Antibody Fv mutations against a Lactobacillus LysR-type domain

The target was an HTH lysR-type domain-containing protein from Lactobacillus, and the sequence used may represent a single domain of it.

Target sequence: MNDPDIMLNYLETLLKESNFTRAAEHLYISQPYLTQLIKRVEKKLGTTIINRDKVPFTLTESGQIYYQYLEC

Starting antibody Fv: VH: QVQLVQSGAEVKKPGASVKVSCKASGYNFAKHPLSWVRQAPGQGIEWMGWILGYFGMENYAQKVQGRVTMTTDRSTSTAYMDLRSLRSDDTAVYYCARGIHGFDNGRITHDTKYVWGQGTTVTVSS VL: DVVMTQSPLSLPVTLGQPASISCRSSQSLVDSGERRKLNWFQQRPGQSPRRLIYKLSNRESGVPDRFSGSGSGTDFTLKISRVEAEDVGFYYCMQEVGMSSTFGGGTKVEIK

Predicted complex (target, then binder):
């Protein structure tokens, strides 16, 4: 798993851009890597952390809890 | 409004255990990380650990590792810190504390708060 | 293990004058997470601590703008631009590393 500060930056950028491709560009990483990273976190937690069905993207309840964990 | 209310003062003998409670109001307690710290008389603040019961995660300070257990009870919105094998240098005021990040419909806000309980005095003397 | 060293231990100040509190980390915070996870707390007499500054320089909601945080490398500073009577108490820096927290030893601010 990644450094909490790095994960916070990824989540914040993803929410701001509300687009995986644009977020990955701003982060200087590949879009498949960003997508796979989010999926691995969701699998480890057993729940989704981002609502992607609508723009702008939002954190699910579990995503908000995870975000606060990373800030801890 | 967000409040953390702790259990009352305790007097214990060396070798005993103490269990301090921290009840939250104003938000869902078990779904947010909670830290425990202590402050010995006339001294600074020492971090003891944190717990996030929602994901089954915890981390304890090395100094108290093996003597401390932190738990949560979601039904009562209460966290517990159980410190065993007490010594005189465990005499301190124990605080629960947490950061609360603001969200608006799943979007991050810049409103944050850091809330402390009122403290629980634990005195360990023979 | 990170050690946080504060100075001065006691800081008598004159009302309306600036005050400055230093915190030094045994490891560079800038290199390992940039200015993140360096916090400042205030503990007024008889009260629980409260957070003033998080992530090096961000003020907590409701904290007056006379408080500011700064720093780089291993050296960090909390400044009070004009001290008020309500600023009396203890001030602590705190660093979070590897999901652990370490507090500085504290600085007592009092009116002379």
């Amino acid at each position: 798993m990644n450094d909490p500060d790095i994960m916070l930056n990824y989540l914040e950028t993803l929410l701001k851009e509300s687009n995986f491709t644009r977020a990955a560009e701003h982060l200087y990483i590949s879009q498949p890597y960003l997508t796979q990273l989010i999926k691995r976190v969701e699998k480890k937690l057993g729940t989704t952390i981002i609502n992607r069905d609508k723009v702008p993207f939002t954190l699910t309840e579990s995503g908000q809890i995870y975000y606060q964990y990373l800030e801890c | 409004q967000v409040q953390l209310v702790q259990s009352g003062a305790e007097v214990k003998k060396p070798g005993a255990s103490v269990k301090v409670s921290c009840k939250a109001s104003g938000y869902n307690f078990a779904k947010h990380p909670l830290s425990w710290v202590r402050q010995a008389p006339g001294q600074g603040i020492e971090w003891m650990g944190w717990i996030l019961g929602y994901f089954g995660m915890e981390n304890y300070a090395q100094k108290v590792q093996g003597r401390v257990t932190m738990t949560t009870d979601r039904s009562t919105s209460t966290a517990y810190m159980d410190l065993r094998s007490l010594r005189s240098d465990d005499t301190a005021v124990y605080y629960c504390a947490r950061g609360i990040h603001g969200f608006d419909n799943g979007r991050i806000t810049h409103d944050t708060k850091y809330v402390w309980g009122q403290g629980t005095t634990v005195t360990v003397s023979s | 293990d990170v050690v946080m060293t504060q100075s001065p231990l006691s800081l008598p100040v004159t009302l309306g004058q600036p005050a400055s509190i230093s915190c030094r980390s045994s490891q560079s915070l800038v290199d390992s997470g940039e200015r993140r996870k360096l916090n400042w707390f205030q503990q007024r007499p008889g009260q629980s601590p409260r957070r003033l500054i998080y992530k090096l320089s961000n003020r907590e909601s409701g904290v007056p703008d006379r408080f500011s945080g700064s720093g780089s490398g291993t050296d960090f500073t909390l400044k009070i631009s004009r001290v008020e009577a309500e600023d009396v108490g203890f001030y602590y820096c705190m660093q979070e590393v590897g999901m652990s927290s370490t507090f500085g030893g504290g600085t007592k601010v009092e009116i002379k």

The site comprised helical residues near the N-terminus (including P4, D5, E12 and L15), L45, loop residues such as P56 to L59, and the helix from E61 to E71, followed by C72. Numbering is sequential along each chain. Antibody residues carry a VH or VL label, and unlabelled residues belong to the target.

All structures and all gains or losses in binding were computed, and none was checked by experiment. Each trial was built on and compared with the parent sequence, the best design up to that point. The starting Fv had no reliable pose on the target.

Trial 1 made VL K37->N in CDR-L1 and gave a poorer predicted binder. A long, positively charged side chain became a short, neutral amide. Neither version could be placed with confidence, so no particular contact explained the result.

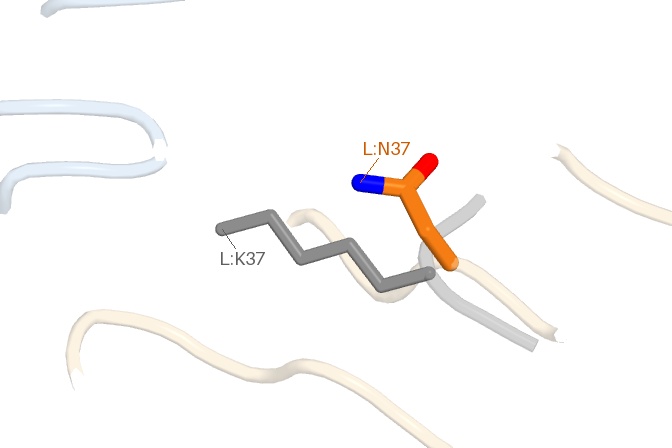
VL K37->N with the old binder laid onto the new pose, the old side chain in gray and the new in orange; target residues, blue in these close-ups, are too distant to appear here. The close-ups each come from a single predicted structure, whose polar contacts are dashed; a bond that most other predictions lack is treated as absent in the text.

Trial 2, VH L52->S in CDR-H2, was expected to hurt. Serine removed most of the hydrophobic surface at this position, but the pose remained uncertain and the loss could not be assigned to a target partner. Leucine stayed.

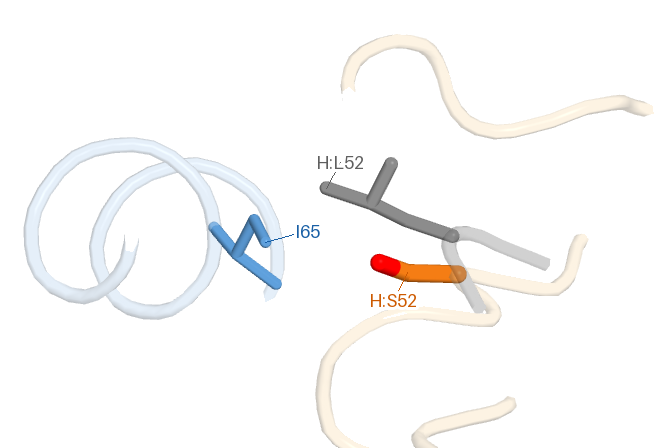
VH L52->S and target I65, with the old binder laid onto the new pose.

Trial 3 combined VH H32->N/VH M57->Y/VL M99->I, and the result was a poorer predicted binder. It put an amide in CDR-H1, an aromatic ring in CDR-H2 and a branched side chain in CDR-L3. Their effects could not be separated, and there was no dependable interface to inspect.

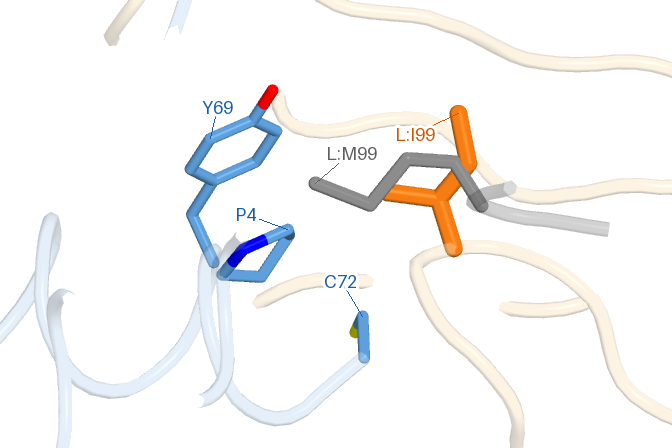
VL M99->I with target P4, Y69 and C72.

In trial 4, VL K37->Y was expected to hurt. As with asparagine, the pose was unresolved. A large aromatic residue and a small polar one had now both fared worse than lysine, suggesting that its positive charge might matter.

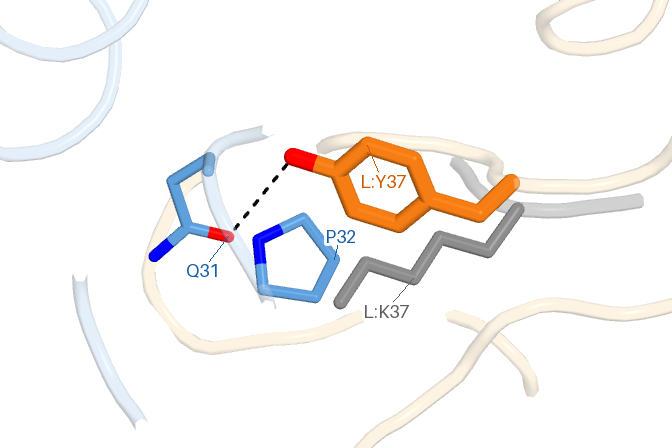
VL K37->Y and target Q31 and P32, with the old binder laid onto the new pose.

Trial 5 introduced VH F103->R in CDR-H3, producing a poorer predicted binder. Exchanging a hydrophobic ring for a charged group may have removed a useful packing surface, although the modelled complex was too uncertain to show this.

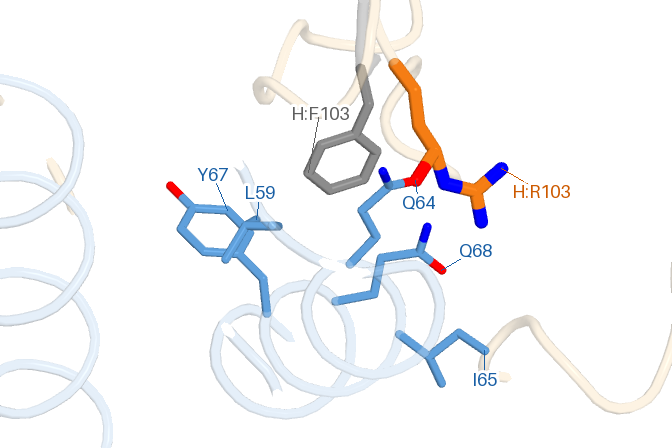
VH F103->R with target L59, Q64, I65, Y67 and Q68.

Trial 6, VH Y54->L in CDR-H2, gave a poorer predicted binder. Leucine kept some hydrophobic bulk but had neither the ring nor the hydroxyl of tyrosine. Without a trustworthy pose, it was unclear which loss mattered.

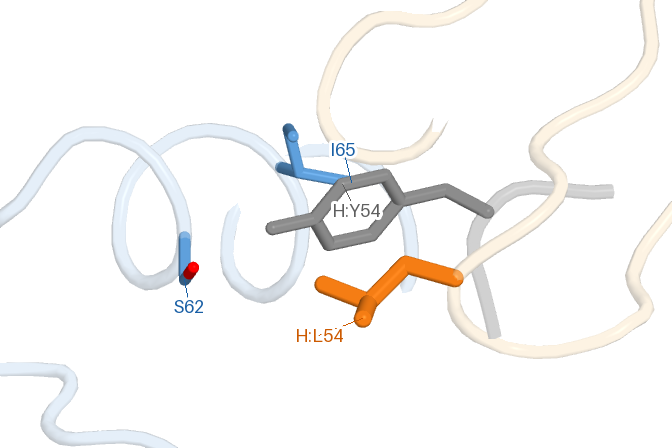
VH Y54->L with target S62 and I65.

The mutation in trial 7, VH G106->S in CDR-H3, was expected to hurt. Glycine allows backbone shapes that other residues adopt less easily, so serine might have constrained the loop. No reliable contacts were available to support that idea.

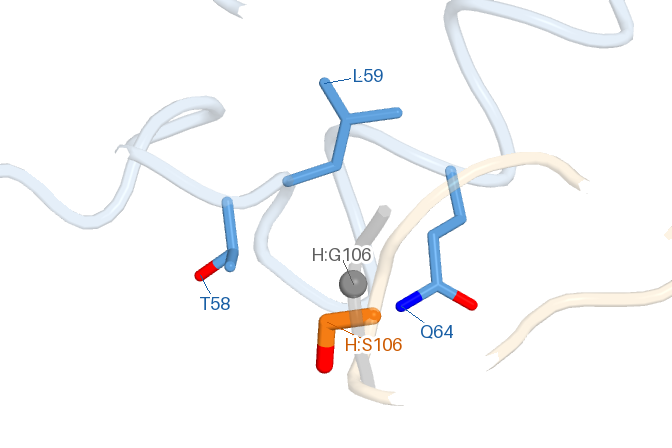
VH G106->S with target T58, L59 and Q64.

Trial 8 made VH N105->W/VH R107->G/VL K55->Y and yielded a poorer predicted binder. Together these added aromatic bulk and removed positive charge in both CDR-H3 and CDR-L2. The placement of the Fv was still doubtful, and no single mutation could be blamed.

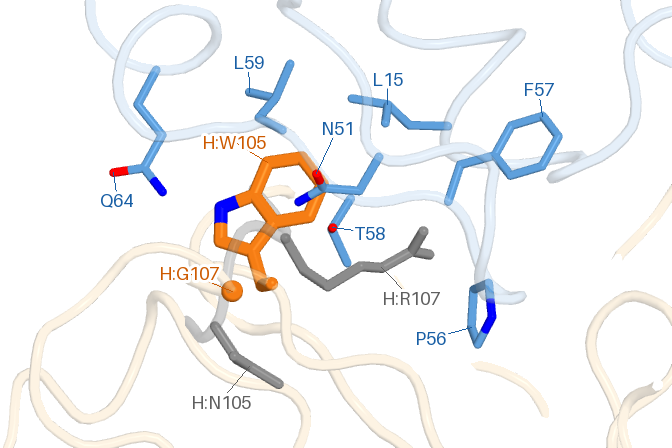
VH N105->W/VH R107->G with target L15, N51, P56, F57, T58, L59 and Q64.

In trial 9, VH Y54->W was expected to hurt. Neither leucine nor this larger ring had matched tyrosine, which hinted at a preference for its shape or its hydroxyl. The pose was again unsettled, and the starting Fv remained the parent sequence.

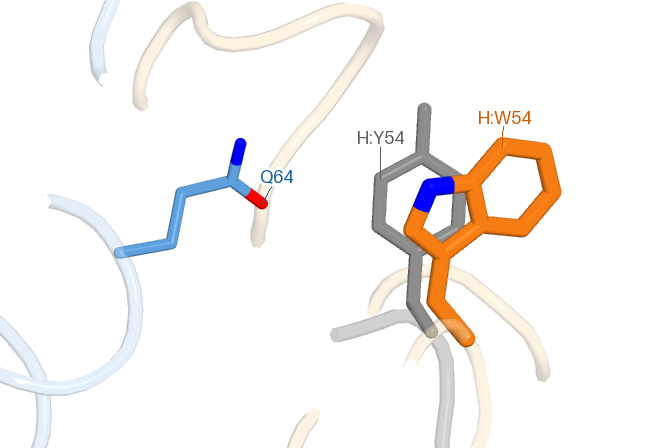
VH Y54->W and target Q64, with the old binder laid onto the new pose.

Trial 10 made VL D31->S in CDR-L1 and gave a better predicted binder. The Fv now adopted a credible pose, in which VL S31 lay against target D5 and formed a hydrogen bond with it. An aspartate in the same place would have brought like charges together, so serine probably replaced a repulsion with a compatible polar contact. This variant became the parent sequence.

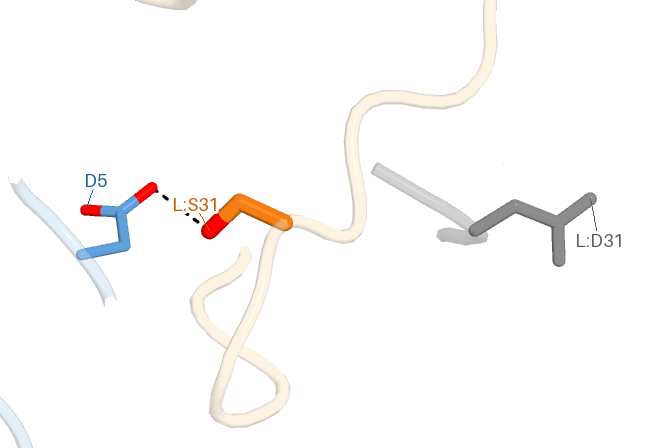
VL D31->S and target D5, with the old binder laid onto the new pose.

Trial 11, VH F55->K/VH F103->W, produced a far poorer predicted binder. In the parent sequence, VH F55 in CDR-H2 rested on a hydrophobic patch formed by L45, I65 and Y66, while VH F103 sat among L59, Q64, Y67 and Q68. The variant could no longer be positioned reliably. Lysine may have been costly to bury in the first patch, and tryptophan may have been too large for the second, but the trial did not distinguish these possibilities. Both phenylalanines were retained.

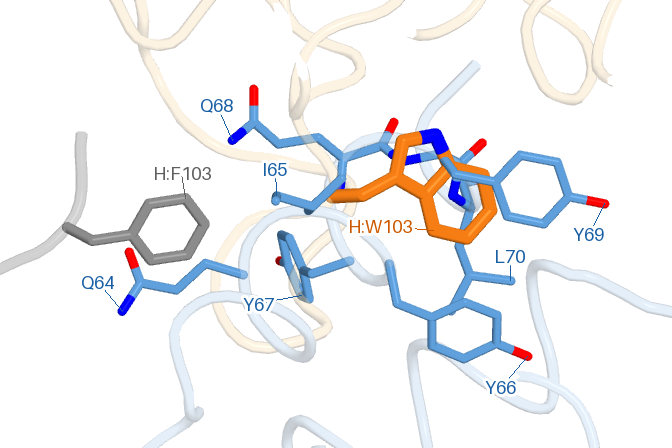
VH F103->W and target Q64, I65, Y66, Y67, Q68, Y69 and L70, with the variant laid onto the earlier design's pose.

In trial 12, VL E96->H in CDR-L3 was expected to help greatly. The glutamate had only grazed C72, whereas histidine packed against it and made hydrogen bonds to the backbone of E71 and C72. Elsewhere, VH I108 gained contact with L59, and VL K37 with D5. Histidine can donate a hydrogen bond to a backbone oxygen, which a charged glutamate cannot, and removing a negative charge near E71 probably contributed too. The mutation was carried forward.

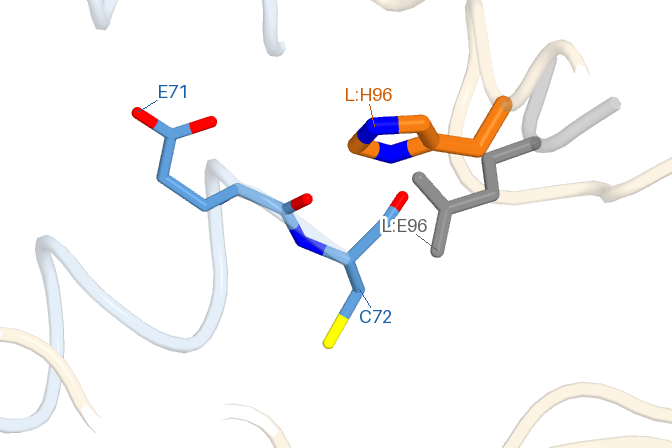
VL E96->H with target E71 and C72.

Trial 13 combined VH H101->R/VL G33->V/VL K37->R and gave a better predicted binder. In CDR-H3, VH H101 had lain against Q68 and E71; arginine lay against Y67 and E71 and added a salt bridge to E71. In CDR-L1, VL G33 had scarcely reached N9, while valine offered a side chain to D5 and I6. VL R37 preserved the lysine's packing and salt bridge with D5 and its hydrogen bond to the L70 backbone. It also exchanged packing on E71 for P4 and added a hydrogen bond to the C72 backbone.

Beyond the mutated positions, VH F55 gained contact with S62, but VH I108 lost L59, VL S32 lost I6, and VL R35 lost its salt bridge to E71. The arginines plausibly suited the acidic side chains and backbone oxygens here, though no mutation could be credited alone. All three entered the parent sequence.

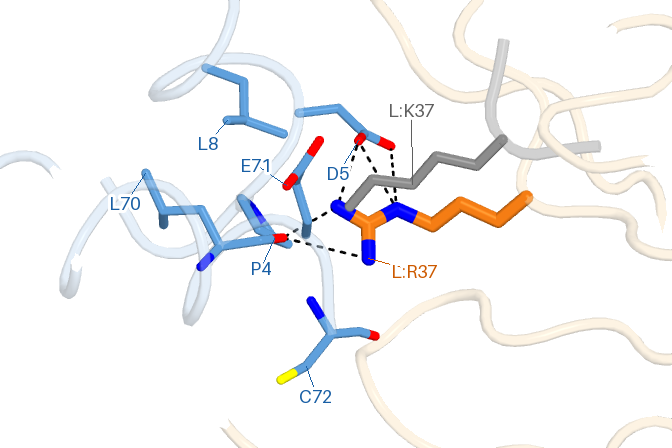
VL K37->R with target P4, D5, L8, L70, E71 and C72.

Trial 14, VL M99->F in CDR-L3, left predicted binding about the same. Methionine and phenylalanine both nestled against P4, Y69, L70 and C72. This largely nonpolar patch appeared to accept either side chain, with the ring reaching no new partner. Methionine was kept.

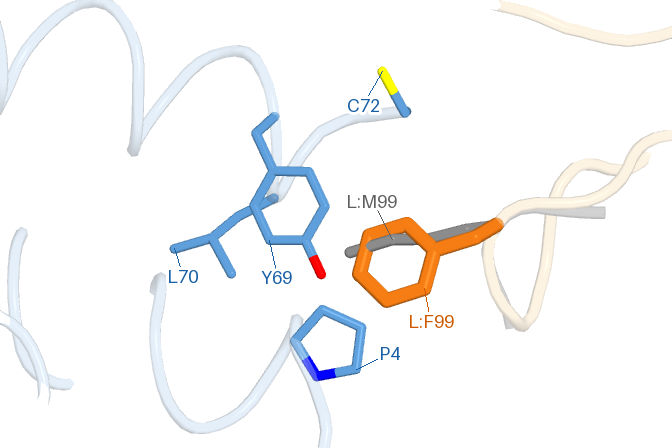
VL M99->F with target P4, Y69, L70 and C72.

Trial 15 made VH H32->F/VL R37->G, which was expected to hurt badly. In CDR-H1, phenylalanine still touched Q68 but could not reproduce the histidine's hydrogen bond. VL G37 made no lasting contact, giving up the arginine's packing on P4 and D5, its salt bridge to D5 and its hydrogen bonds to the L70 and C72 backbone.

VL R35 picked up packing and a hydrogen bond with N9, and VL R36 reached P4. Against this, VH F55 lost S62, VL V33 lost D5, and VL H96 lost its hydrogen bond to the C72 backbone. The outcome fitted trials 1 and 4, which also removed the positive charge at VL position 37, but the VH mutation may have shared responsibility. Neither was adopted.

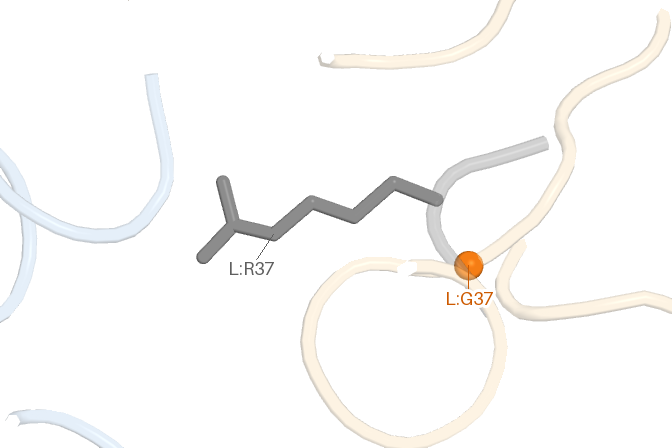
VL R37->G with the old binder laid onto the new pose and no target residue near enough to be drawn.

In trial 16, VH F29->I/VH G99->N gave a better predicted binder. Neither residue at VH position 29, in CDR-H1, made persistent contact with the target. In CDR-H3, VH G99 had brushed Q68, and asparagine only brushed E71. These contacts did not explain the gain. VH I108 recovered its packing on L59, so an indirect adjustment of the loops was possible. The pair was carried forward.

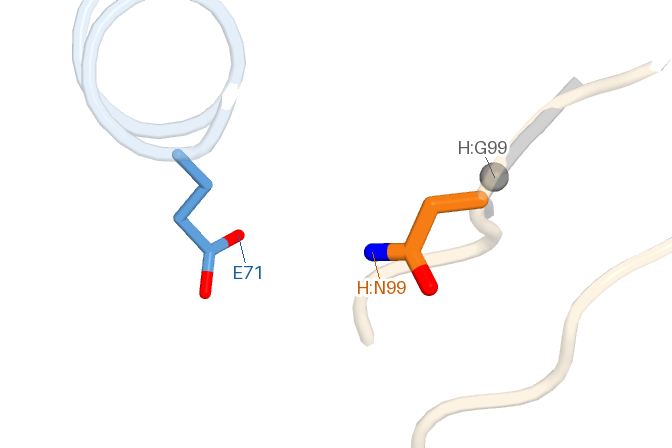
VH G99->N with target E71.

Trial 17, VH G106->N/VH I108->M in CDR-H3, was expected neither to help nor to hurt appreciably. Asparagine kept the glycine's backbone-to-backbone hydrogen bond with L59, and added packing on T58 and a hydrogen bond to Q64. Methionine retained the isoleucine's contacts with L15 and Y67 but lost L59, while VH F103 lost Y67. The gains and losses may have cancelled, and the parent sequence was left unchanged.

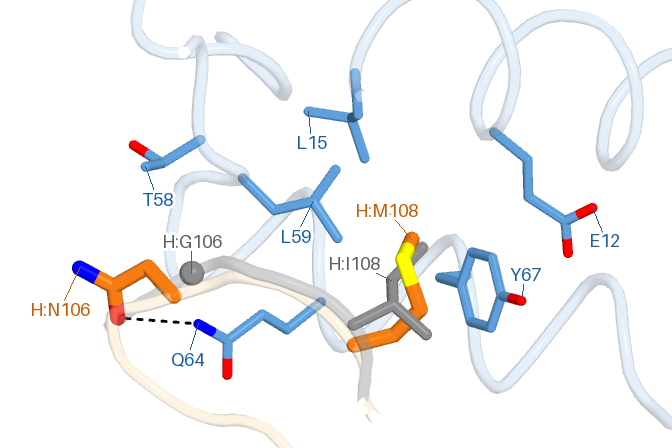
VH G106->N/VH I108->M with target E12, L15, T58, L59, Q64 and Y67.

The best design overall came from trial 16. It carried VH F29->I/VH G99->N/VH H101->R and VL D31->S/VL G33->V/VL K37->R/VL E96->H. It was a far better predicted binder than the starting Fv, and its interface was modelled with confidence.

Final sequences: VH: QVQLVQSGAEVKKPGASVKVSCKASGYNIAKHPLSWVRQAPGQGIEWMGWILGYFGMENYAQKVQGRVTMTTDRSTSTAYMDLRSLRSDDTAVYYCARNIRGFDNGRITHDTKYVWGQGTTVTVSS VL: DVVMTQSPLSLPVTLGQPASISCRSSQSLVSSVERRRLNWFQQRPGQSPRRLIYKLSNRESGVPDRFSGSGSGTDFTLKISRVEAEDVGFYYCMQHVGMSSTFGGGTKVEIK

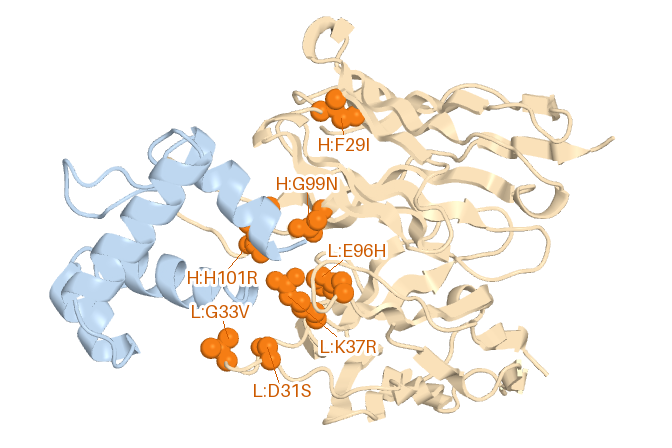
The whole final complex, with the target in pale blue, the binder in pale orange and the side chains that differ from the start as orange spheres.

Around target D5, E71 and the end of the chain, the predictions favored hydrogen bond donors and positive charge. The clearest evidence came from single mutations that removed acids, leaving the small, neutral VL S31 beside D5 and VL H96 at the C72 backbone. VL R37 linked D5 to the L70 and C72 backbone, with VL V33 covering D5 and I6 nearby. Further salt bridges joined VL R35 to D5 and E12, VH R101 to E71, and VH K31 to E61.

Along the C-terminal helix, the modelled interface relied on aromatic and aliphatic side chains. VH F55 covered the L45, I65 and Y66 patch, and VH F103 and VH I108 lay against L59 and Y67. VH W50, VH L52, VH M57 and VL M99 gathered around Y69, with phenylalanine serving about equally at VL position 99. Hydrogen bonds ran from VH H32 to Q68, from VH Y54 to S62, and from VH G106 and VH R107 to the backbone of the target loop.

The predictions argued against acidic residues at VL positions 31 and 96, uncharged residues at VL position 37, serine in place of VH L52 or VH G106, arginine in place of VH F103, and leucine or tryptophan in place of VH Y54. They favored keeping the hydrophobic VH surface intact while meeting the target's acids with neutral or basic side chains.